# Strand pairing and charge at a minibinder interface with a tRNA methyltransferase

A protein that binds along an exposed β-strand must replace the water around the strand's backbone while accommodating the side chains on either side. On the bacterial tRNA (cytidine(34)-2'-O)-methyltransferase, the site considered here mixes hydrophobic, acidic and basic residues, all of which a 94-residue minibinder must face at once.

Target sequence: MSMRIVLIHPDIPQNTGNIARLCVATNCELHLVRPLGFSITDKHLKRAGLDYWKYLKLFIYDSLEEFVSNLNGNFYFFSSRGQRVYTSIRYEKNDWLIFGSETKGFPEIIYQKFPDKIFTIPMFGPVRCLNLANSVAIVVYEGIRQMEKF

Starting binder sequence: MRRTLVLEARDARGNLLVERKYRLEGRTPEEVLALYRDVLGYAFGQAPGLVTVRLREQGSDEAEEIRVDADSEAEREAAYREALEIWRRLRRRR

Predicted starting complex, target first:
């Protein structure tokens, strides 16, 4: 089951590294939308026992505009500002699962242009947001749970 | 009209290592060379031996190919410059 994990303007290489490992483990693609807060050759990106990185299918876009012009099919943005819960999505192969910057979230144009595509992971404690890698893992495994029927 | 280039690199078995989509216009040669060093530098670090680099305009089936021994510094350096020359040719065309 292949889905497309998108990170828009990620800032922290360790999070992207953890997500890359998740993508390899789940057979998902990793799509990065520049600007990035790190070089893709950054050692913190590659630190974690790097044999799996050769299996990573990595896609890079110059800008948000370039990325959006290439969107097709089903796509979903995950943000605390979303009004619908991430489990309400019927996940399918080749879906775009899109996440924002650790520090800045999504650019405001995303909320303006795609208001009906914003979904949230509910929070029940006093913390306002999850680590980016944790958010991606939660969403990816809900999609896998649905498609693999477990 | 936006013209988008697609740069991709594959290992010897044909597995995709990286794909970068970027605008053809609005960049200096220095910026484009830096882009190639970044993206292809990543790809060469992921695979020993032969890496196949392909450059094409998005929407076209025609691609220029560069075959690179990623273990050779001289071949890696030559590949960045060959990719830049391909970009220059594509930029001059309509």
């Amino acid at each position: 089951m292949s889905m497309r994990i998108v990170l828009i303007h990620p800032d922290i290489p360790q999070n992207t590294g953890n997500i890359a490992r998740l993508c390899v483990a789940t057979n998902c693609e990793l799509h990065l939308v520049r600007p990035l807060g790190f070089s893709i050759t950054d050692k913190h990106l590659k630190r974690a026992g790097l044999d799996y990185w050769k299996y990573l299918k990595l896609f890079i876009y110059d800008s948000l505009e370039e990325f959006v012009s290439n969107l097709n099919g089903n796509f979903y943005f995950f943000s605390s500002r979303g009004q619908r819960v991430y489990t309400s999505i019927r996940y399918e192969k080749n879906d775009w699962l899109i996440f924002g910057s650790e520090t800045k979230g999504f650019p405001e144009i995303i909320y303006q242009k795609f208001p009906d595509k914003i979904f949230t992971i509910p929070m029940f404690g006093p913390v306002r947001c999850l680590n980016l890698a944790n958010s991606v893992a939660i969403v990816v495994y809900e999609g896998i749970r649905q498609m693999e029927k477990f | 009209m936006r013209r988008t280039l697609v740069l991709e690199a594959r290992d010897a078995r044909g597995n995709l290592l990286v794909e970068r989509k970027y605008r053809l216009e609005g960049r200096t040669p220095e910026e484009v060379l830096a882009l190639y060093r970044d993206v292809l530098g990543y790809a060469f670090g992921q695979a020993p031996g032969l890496v196949t680099v392909r450059l094409r305009e998005q929407g076209s089936d025609e691609a220029e190919e560069i075959r690179v021994d990623a273990d050779s510094e001289a071949e890696r350096e030559a590949a960045y410059r060959e990719a830049l020359e391909i970009w220059r040719r594509l930029r001059r065309r309509r």

All structures and outcomes described here are computed predictions, with no affinity measurements behind them.

In the starting design, the binder's second strand pairs with the target, its E19 and K21 making backbone hydrogen bonds to target L58, I60 and D62. Binder V18 and Y42 cover neighbouring hydrophobic side chains, while binder R2, T4 and Q58 reach a target helix bearing E66 and N70. Each round edits the binder and is compared with the best design so far.

## The margins of the paired strand

Round 1 introduces G45A in the binder's first helix, and predicted binding is reduced. The glycine only grazes target K46, and the alanine variant cannot be placed reliably on the target. There may be little room here even for a methyl group.

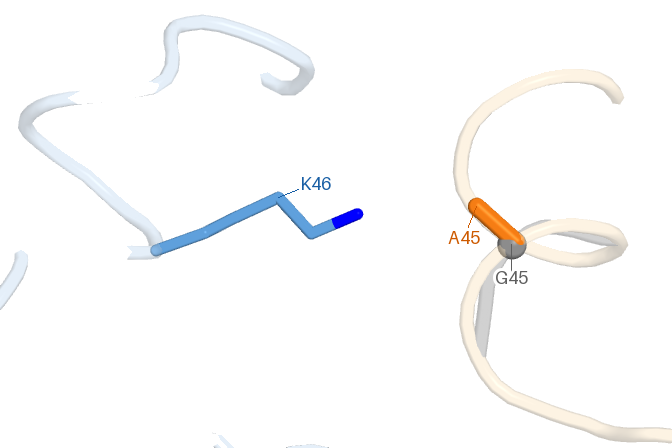
G45A overlaid on the earlier pose near target K46, with the old residue in gray, the new side chain in orange and the target in blue. In every panel, a dashed line is a polar contact in that particular model; the discussion ignores those that don't recur across predictions.

In round 2, T4H/Q58L gives a predicted loss. T4, on the binder's first strand, hydrogen-bonds to target E66, and binder loop residue Q58 does the same with target N70. Leucine's side chain cannot form such a bond and histidine changes its geometry, but the variant's placement is uncertain and neither edit can be blamed alone.

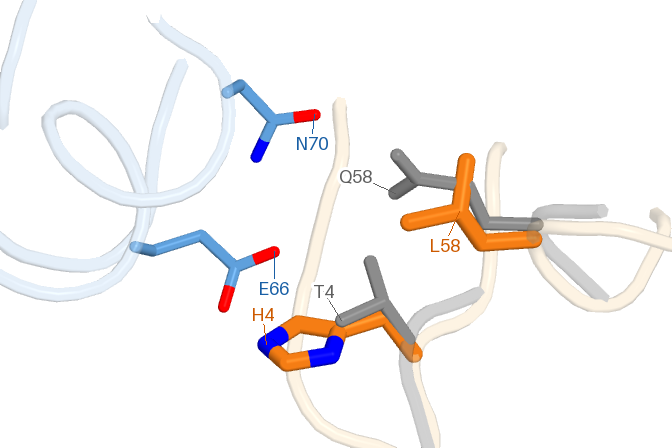
T4H/Q58L superimposed on the earlier pose, with target E66 and N70.

L17Y, in round 3, reduces predicted binding. This second-strand leucine has only marginal contact with target K54, L56 and L58. The tyrosine variant yields no dependable model of the complex, so the contacts leave the loss unexplained.

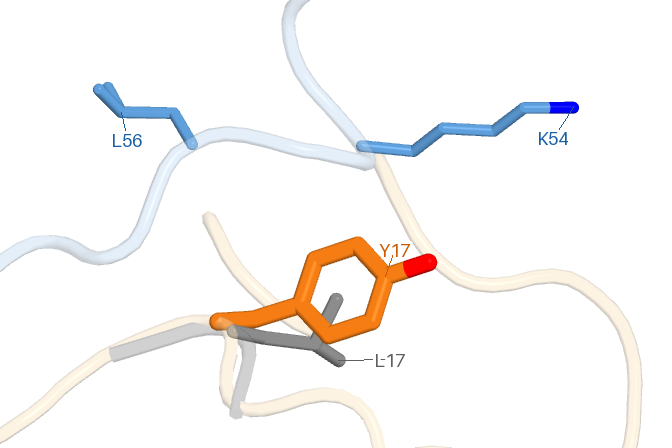
L17Y laid over the earlier pose beside target K54 and L56.

Round 4 places G41E in the first helix, and the result is a predicted loss. The glycine has no persistent target partner, and the variant's binding mode is unresolved. Glutamate may add bulk or charge where the helix needs clearance.

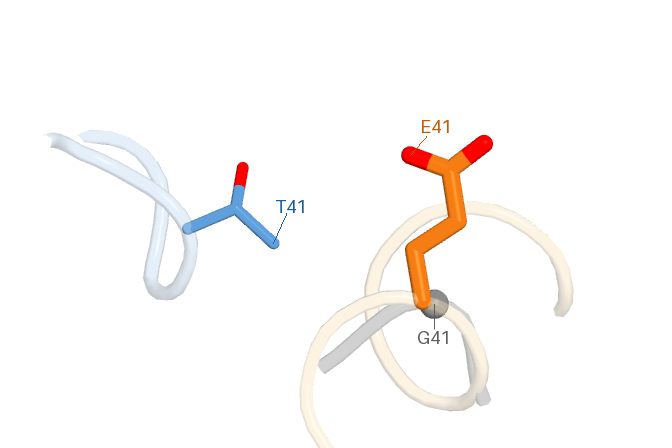
G41E overlaid on the earlier pose near target T41.

With L16D in round 5, predicted binding is reduced. The loop leucine rests against target F59, whereas the aspartate variant has no trustworthy placement. A carboxylate is costly to remove from water and is probably a poor substitute beside a phenyl ring.

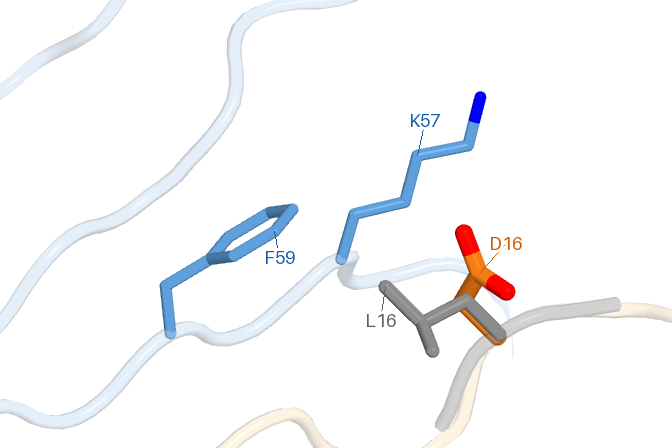
L16D superimposed on the earlier pose, with target K57 and F59.

Round 6 tests L16D/R23F and brings a predicted loss. Binder R23, on the second strand, lies just within reach of target D62 and E66, and the variant cannot be positioned with confidence. Since L16D is unfavorable alone, this says little about the phenylalanine. The starting design remains the best design so far.

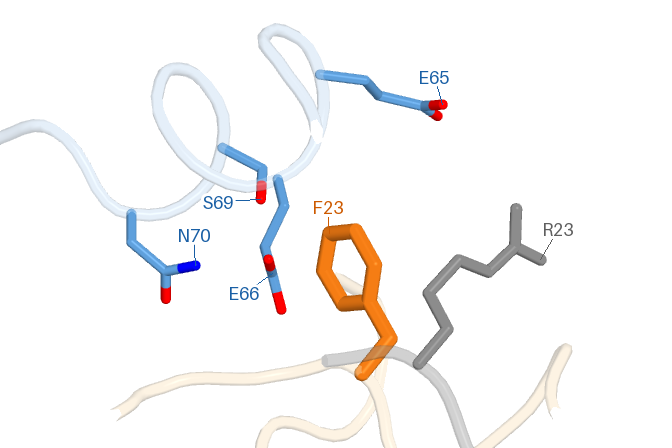
R23F shown with target E65, E66, S69 and N70.

## The binder helix and the target loops

Round 7 makes L35D in the first helix, and predicted binding is improved. Leucine merely brushes target D62, while aspartate forms a salt bridge with target R34. Binder T4 also gains packing against target E66, as does binder Y22 against target D62, although binder R27 now approaches the like-charged target R34. The new ion pair plausibly suits this charged patch better than a hydrocarbon does, and L35D is carried forward.

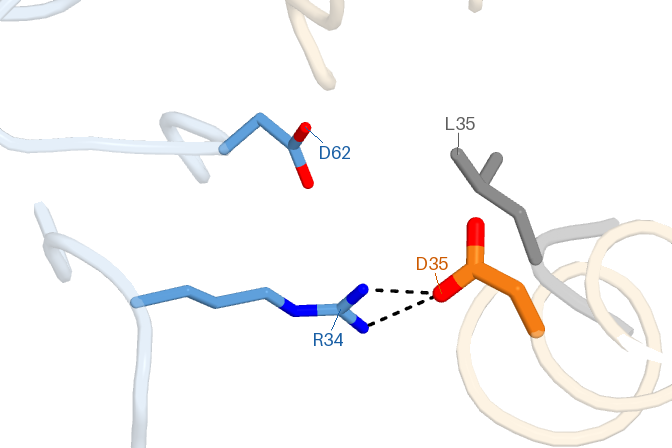
L35D shown with target R34 and D62.

In round 8, D38E produces a large predicted gain. One helical turn from position 35, the aspartate already forms a salt bridge with target R34 and hydrogen bonds with target S39 and T41. Glutamate gives up the bond to target T41 but keeps the others, lies against target S39 and I40, and hydrogen-bonds to the latter's backbone. With charge unchanged, the extra methylene appears to supply the reach for a closer fit to the loop. D38E is retained.

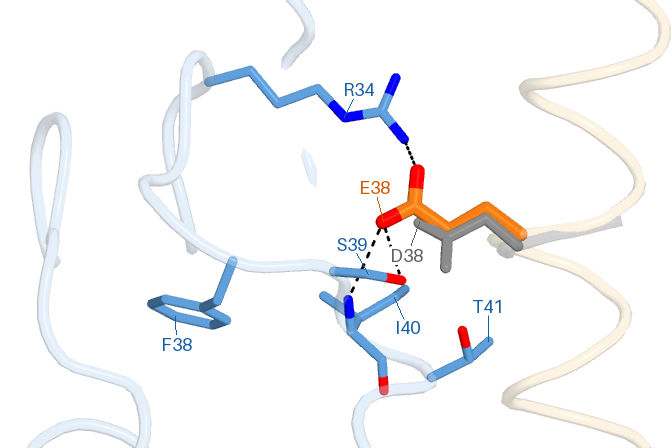
D38E shown with target R34, F38, S39, I40 and T41.

## The paired strand and its charged flanks

R2E, in round 9, causes a large predicted loss. The loop arginine forms a salt bridge with target E66, whereas glutamate finds no lasting partner. Binder K21 also loses its packing against target Y61. Reversing the charge probably turns attraction to the acidic target helix into repulsion.

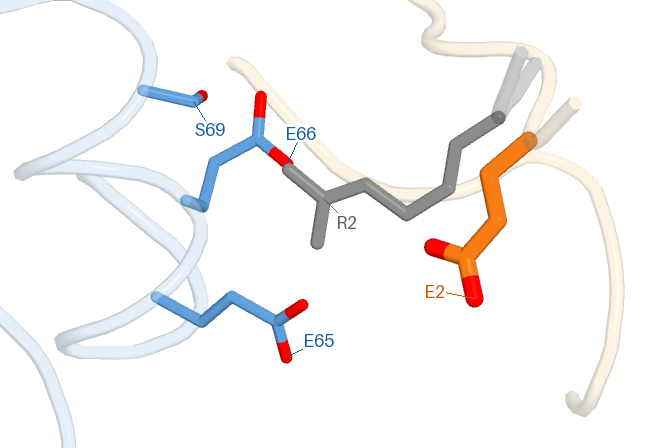
R2E shown with target E65, E66 and S69.

Round 10 introduces V18A/K21F, and predicted binding is greatly reduced. Binder V18 nestles against target L58 and I60. Binder K21, besides pairing its backbone, lies along target Y61, E66 and N70 and hydrogen-bonds to the last. No reliable complex emerges for the variant. Alanine may leave a gap and phenylalanine may fit poorly among polar neighbours, but the two effects cannot be separated.

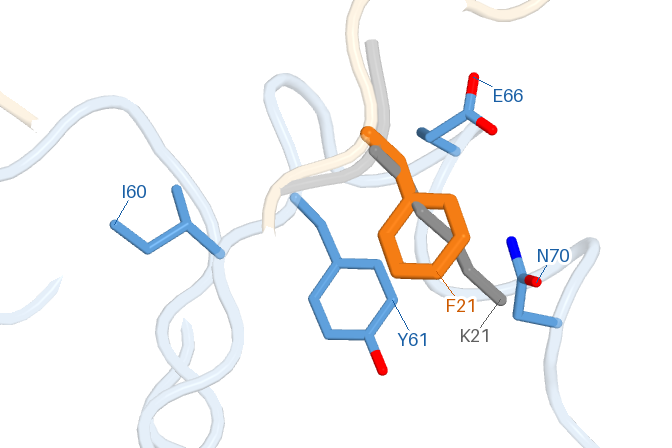
K21F laid over the earlier pose, with target I60, Y61, E66 and N70.

In round 11, E19M gives a predicted loss. Both residues make backbone hydrogen bonds with target L58 and I60 and sit against target F59, so the local contacts offer no explanation. Elsewhere, the hydrogen bond from binder Q58 to target N70 disappears, though it need not be the cause.

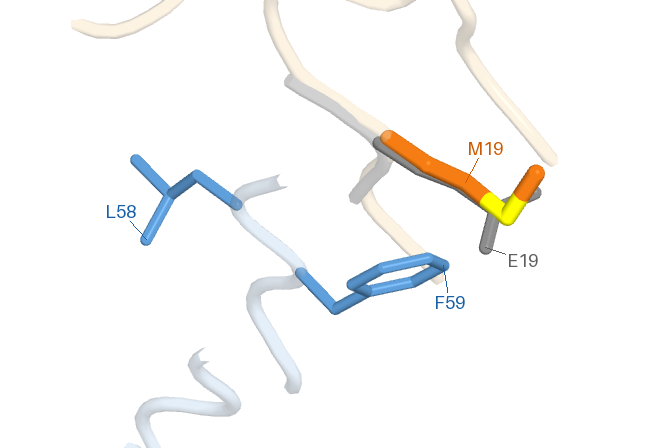
E19M shown with target L58 and F59.

Round 12 tests R20M/Q46E, which improves predicted binding. On the strand, binder R20 forms a salt bridge with target D62 but sits near the positive target R34. Methionine keeps the packing against target I60 and sheds both charge interactions, while binder R23 takes up a salt bridge with target D62. On the helix, binder Q46 only skims target W53 and K54, whereas glutamate settles against target W53 and pairs with target K46. Relief of repulsion, the new contacts or both could account for the gain. The two edits are carried forward together.

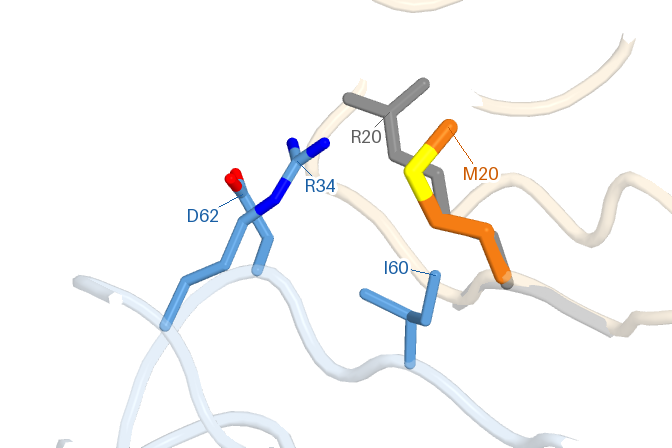
R20M shown with target R34, I60 and D62.

With K21T in round 13, predicted binding is essentially unchanged. Threonine preserves the backbone bonds to target I60 and D62 and the packing against target Y61 and E66. The contacts with target N70 are lost, as is the packing of binder R2 against target E66. Lysine's long reach therefore seems dispensable, though the best design so far keeps it.

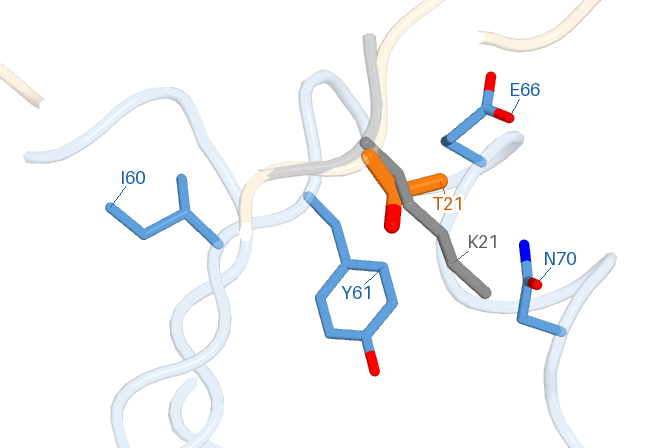
K21T shown with target I60, Y61, E66 and N70.

L17F, in round 14, leaves predicted binding about level and is not adopted. Leucine's glancing contacts give way to a backbone hydrogen bond with target L58, without evident benefit. Because this ring is tolerated, the earlier loss with tyrosine may reflect its hydroxyl group or the different design in which it is tested.

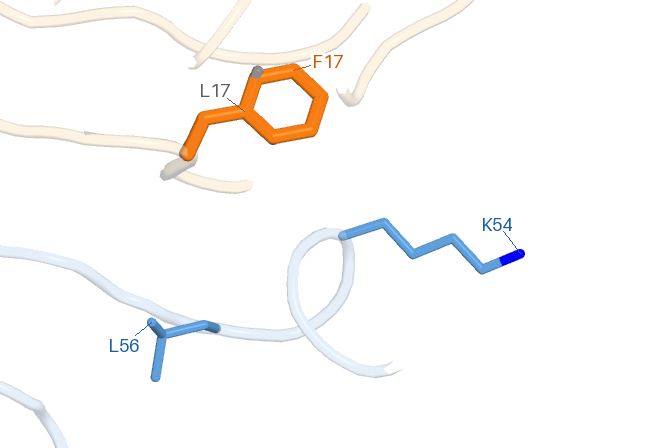
L17F shown with target K54 and L56.

## The acidic target helix and nearby loops

Round 15 makes T4Y, and predicted binding is sharply reduced. Tyrosine still touches target E66 but lacks threonine's hydrogen bond to it. Binder R2 also loses its salt bridge with target E66 and its packing against target E65 and E66. The ring probably crowds the arginine away, a reading compatible with the loss in the variant carrying T4H.

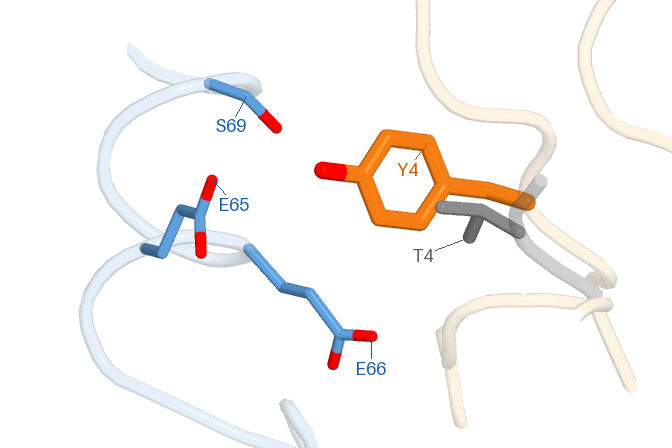
T4Y shown with target E65, E66 and S69.

In round 16, R23K makes no appreciable difference to predicted binding. Arginine's salt bridge with target D62 is replaced by a backbone hydrogen bond to the same residue, suggesting that this ion pair is not essential. The arginine stays.

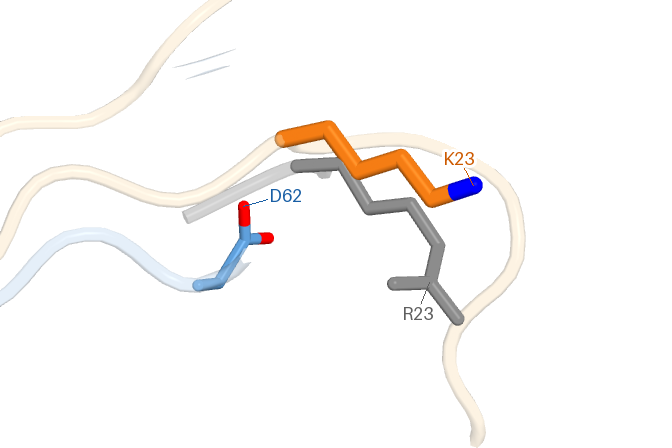
R23K shown with target D62.

Round 17 introduces Q58M, with predicted binding effectively unchanged. Methionine has only a faint contact with target N70 in place of glutamine's hydrogen bond, and binder R27 no longer lies near target R34. Either the bond contributes little or reduced repulsion offsets its loss. The edit is not kept.

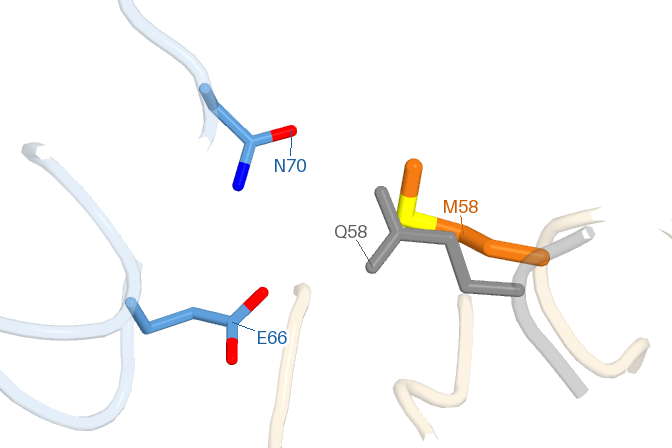
Q58M shown with target E66 and N70.

R2G/E38H, in round 18, leads to a large predicted loss. Binder R2 forms salt bridges with both target E65 and E66, while glycine holds no stable contact. Histidine at binder position 38 preserves the contacts with target S39 and I40 but lacks the salt bridge with target R34. The bridge between binder R23 and target D62 also goes. The missing ion pairs are a likely cause, although each edit's share is unknown.

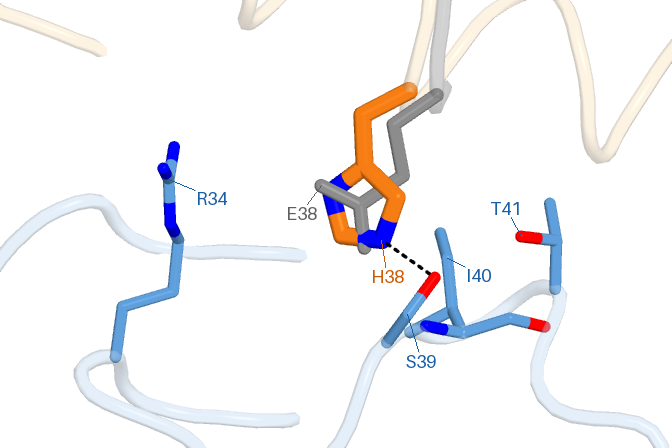
E38H shown with target R34, S39, I40 and T41.

## The interface as a whole

The best design overall is that of round 12, which carries R20M/L35D/D38E/Q46E. It shows a large predicted gain over the start, and its interface is modelled with confidence.

Final binder sequence: MRRTLVLEARDARGNLLVEMKYRLEGRTPEEVLADYREVLGYAFGEAPGLVTVRLREQGSDEAEEIRVDADSEAEREAAYREALEIWRRLRRRR

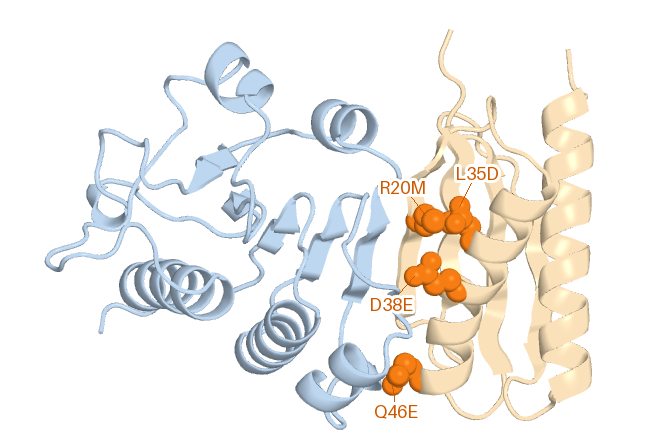
The whole final complex, with the target in pale blue, the binder in pale orange and the side chains that differ from the start as orange spheres.

The predictions favor a binder that pairs its backbone with the target strand through positions 19 and 21 and covers the adjacent hydrophobic surface. Binder L16 meets target F59, while binder V18, M20 and Y42 together cover target I40, W53, L58 and I60.

Around this core, they favor charges matched to each flank. The binder helix does best with acids facing target R34: aspartate at 35 and, above all, the longer glutamate at 38. Glutamate at 46, facing target K46, is favored jointly with neutral methionine at 20. Toward target E65 and E66, the preference is for arginine at binder position 2 and a small hydrogen-bonding residue at 4. Binder positions 17, 21, 23 and 58 allow some freedom, accepting phenylalanine, threonine, lysine and methionine respectively.

The predictions argue against acids at binder positions 2 and 16, tyrosine at 4 or 17, methionine at 19, and the helix edits G41E and G45A. They also disfavor T4H/Q58L, V18A/K21F and R2G/E38H, each judged only as a pair.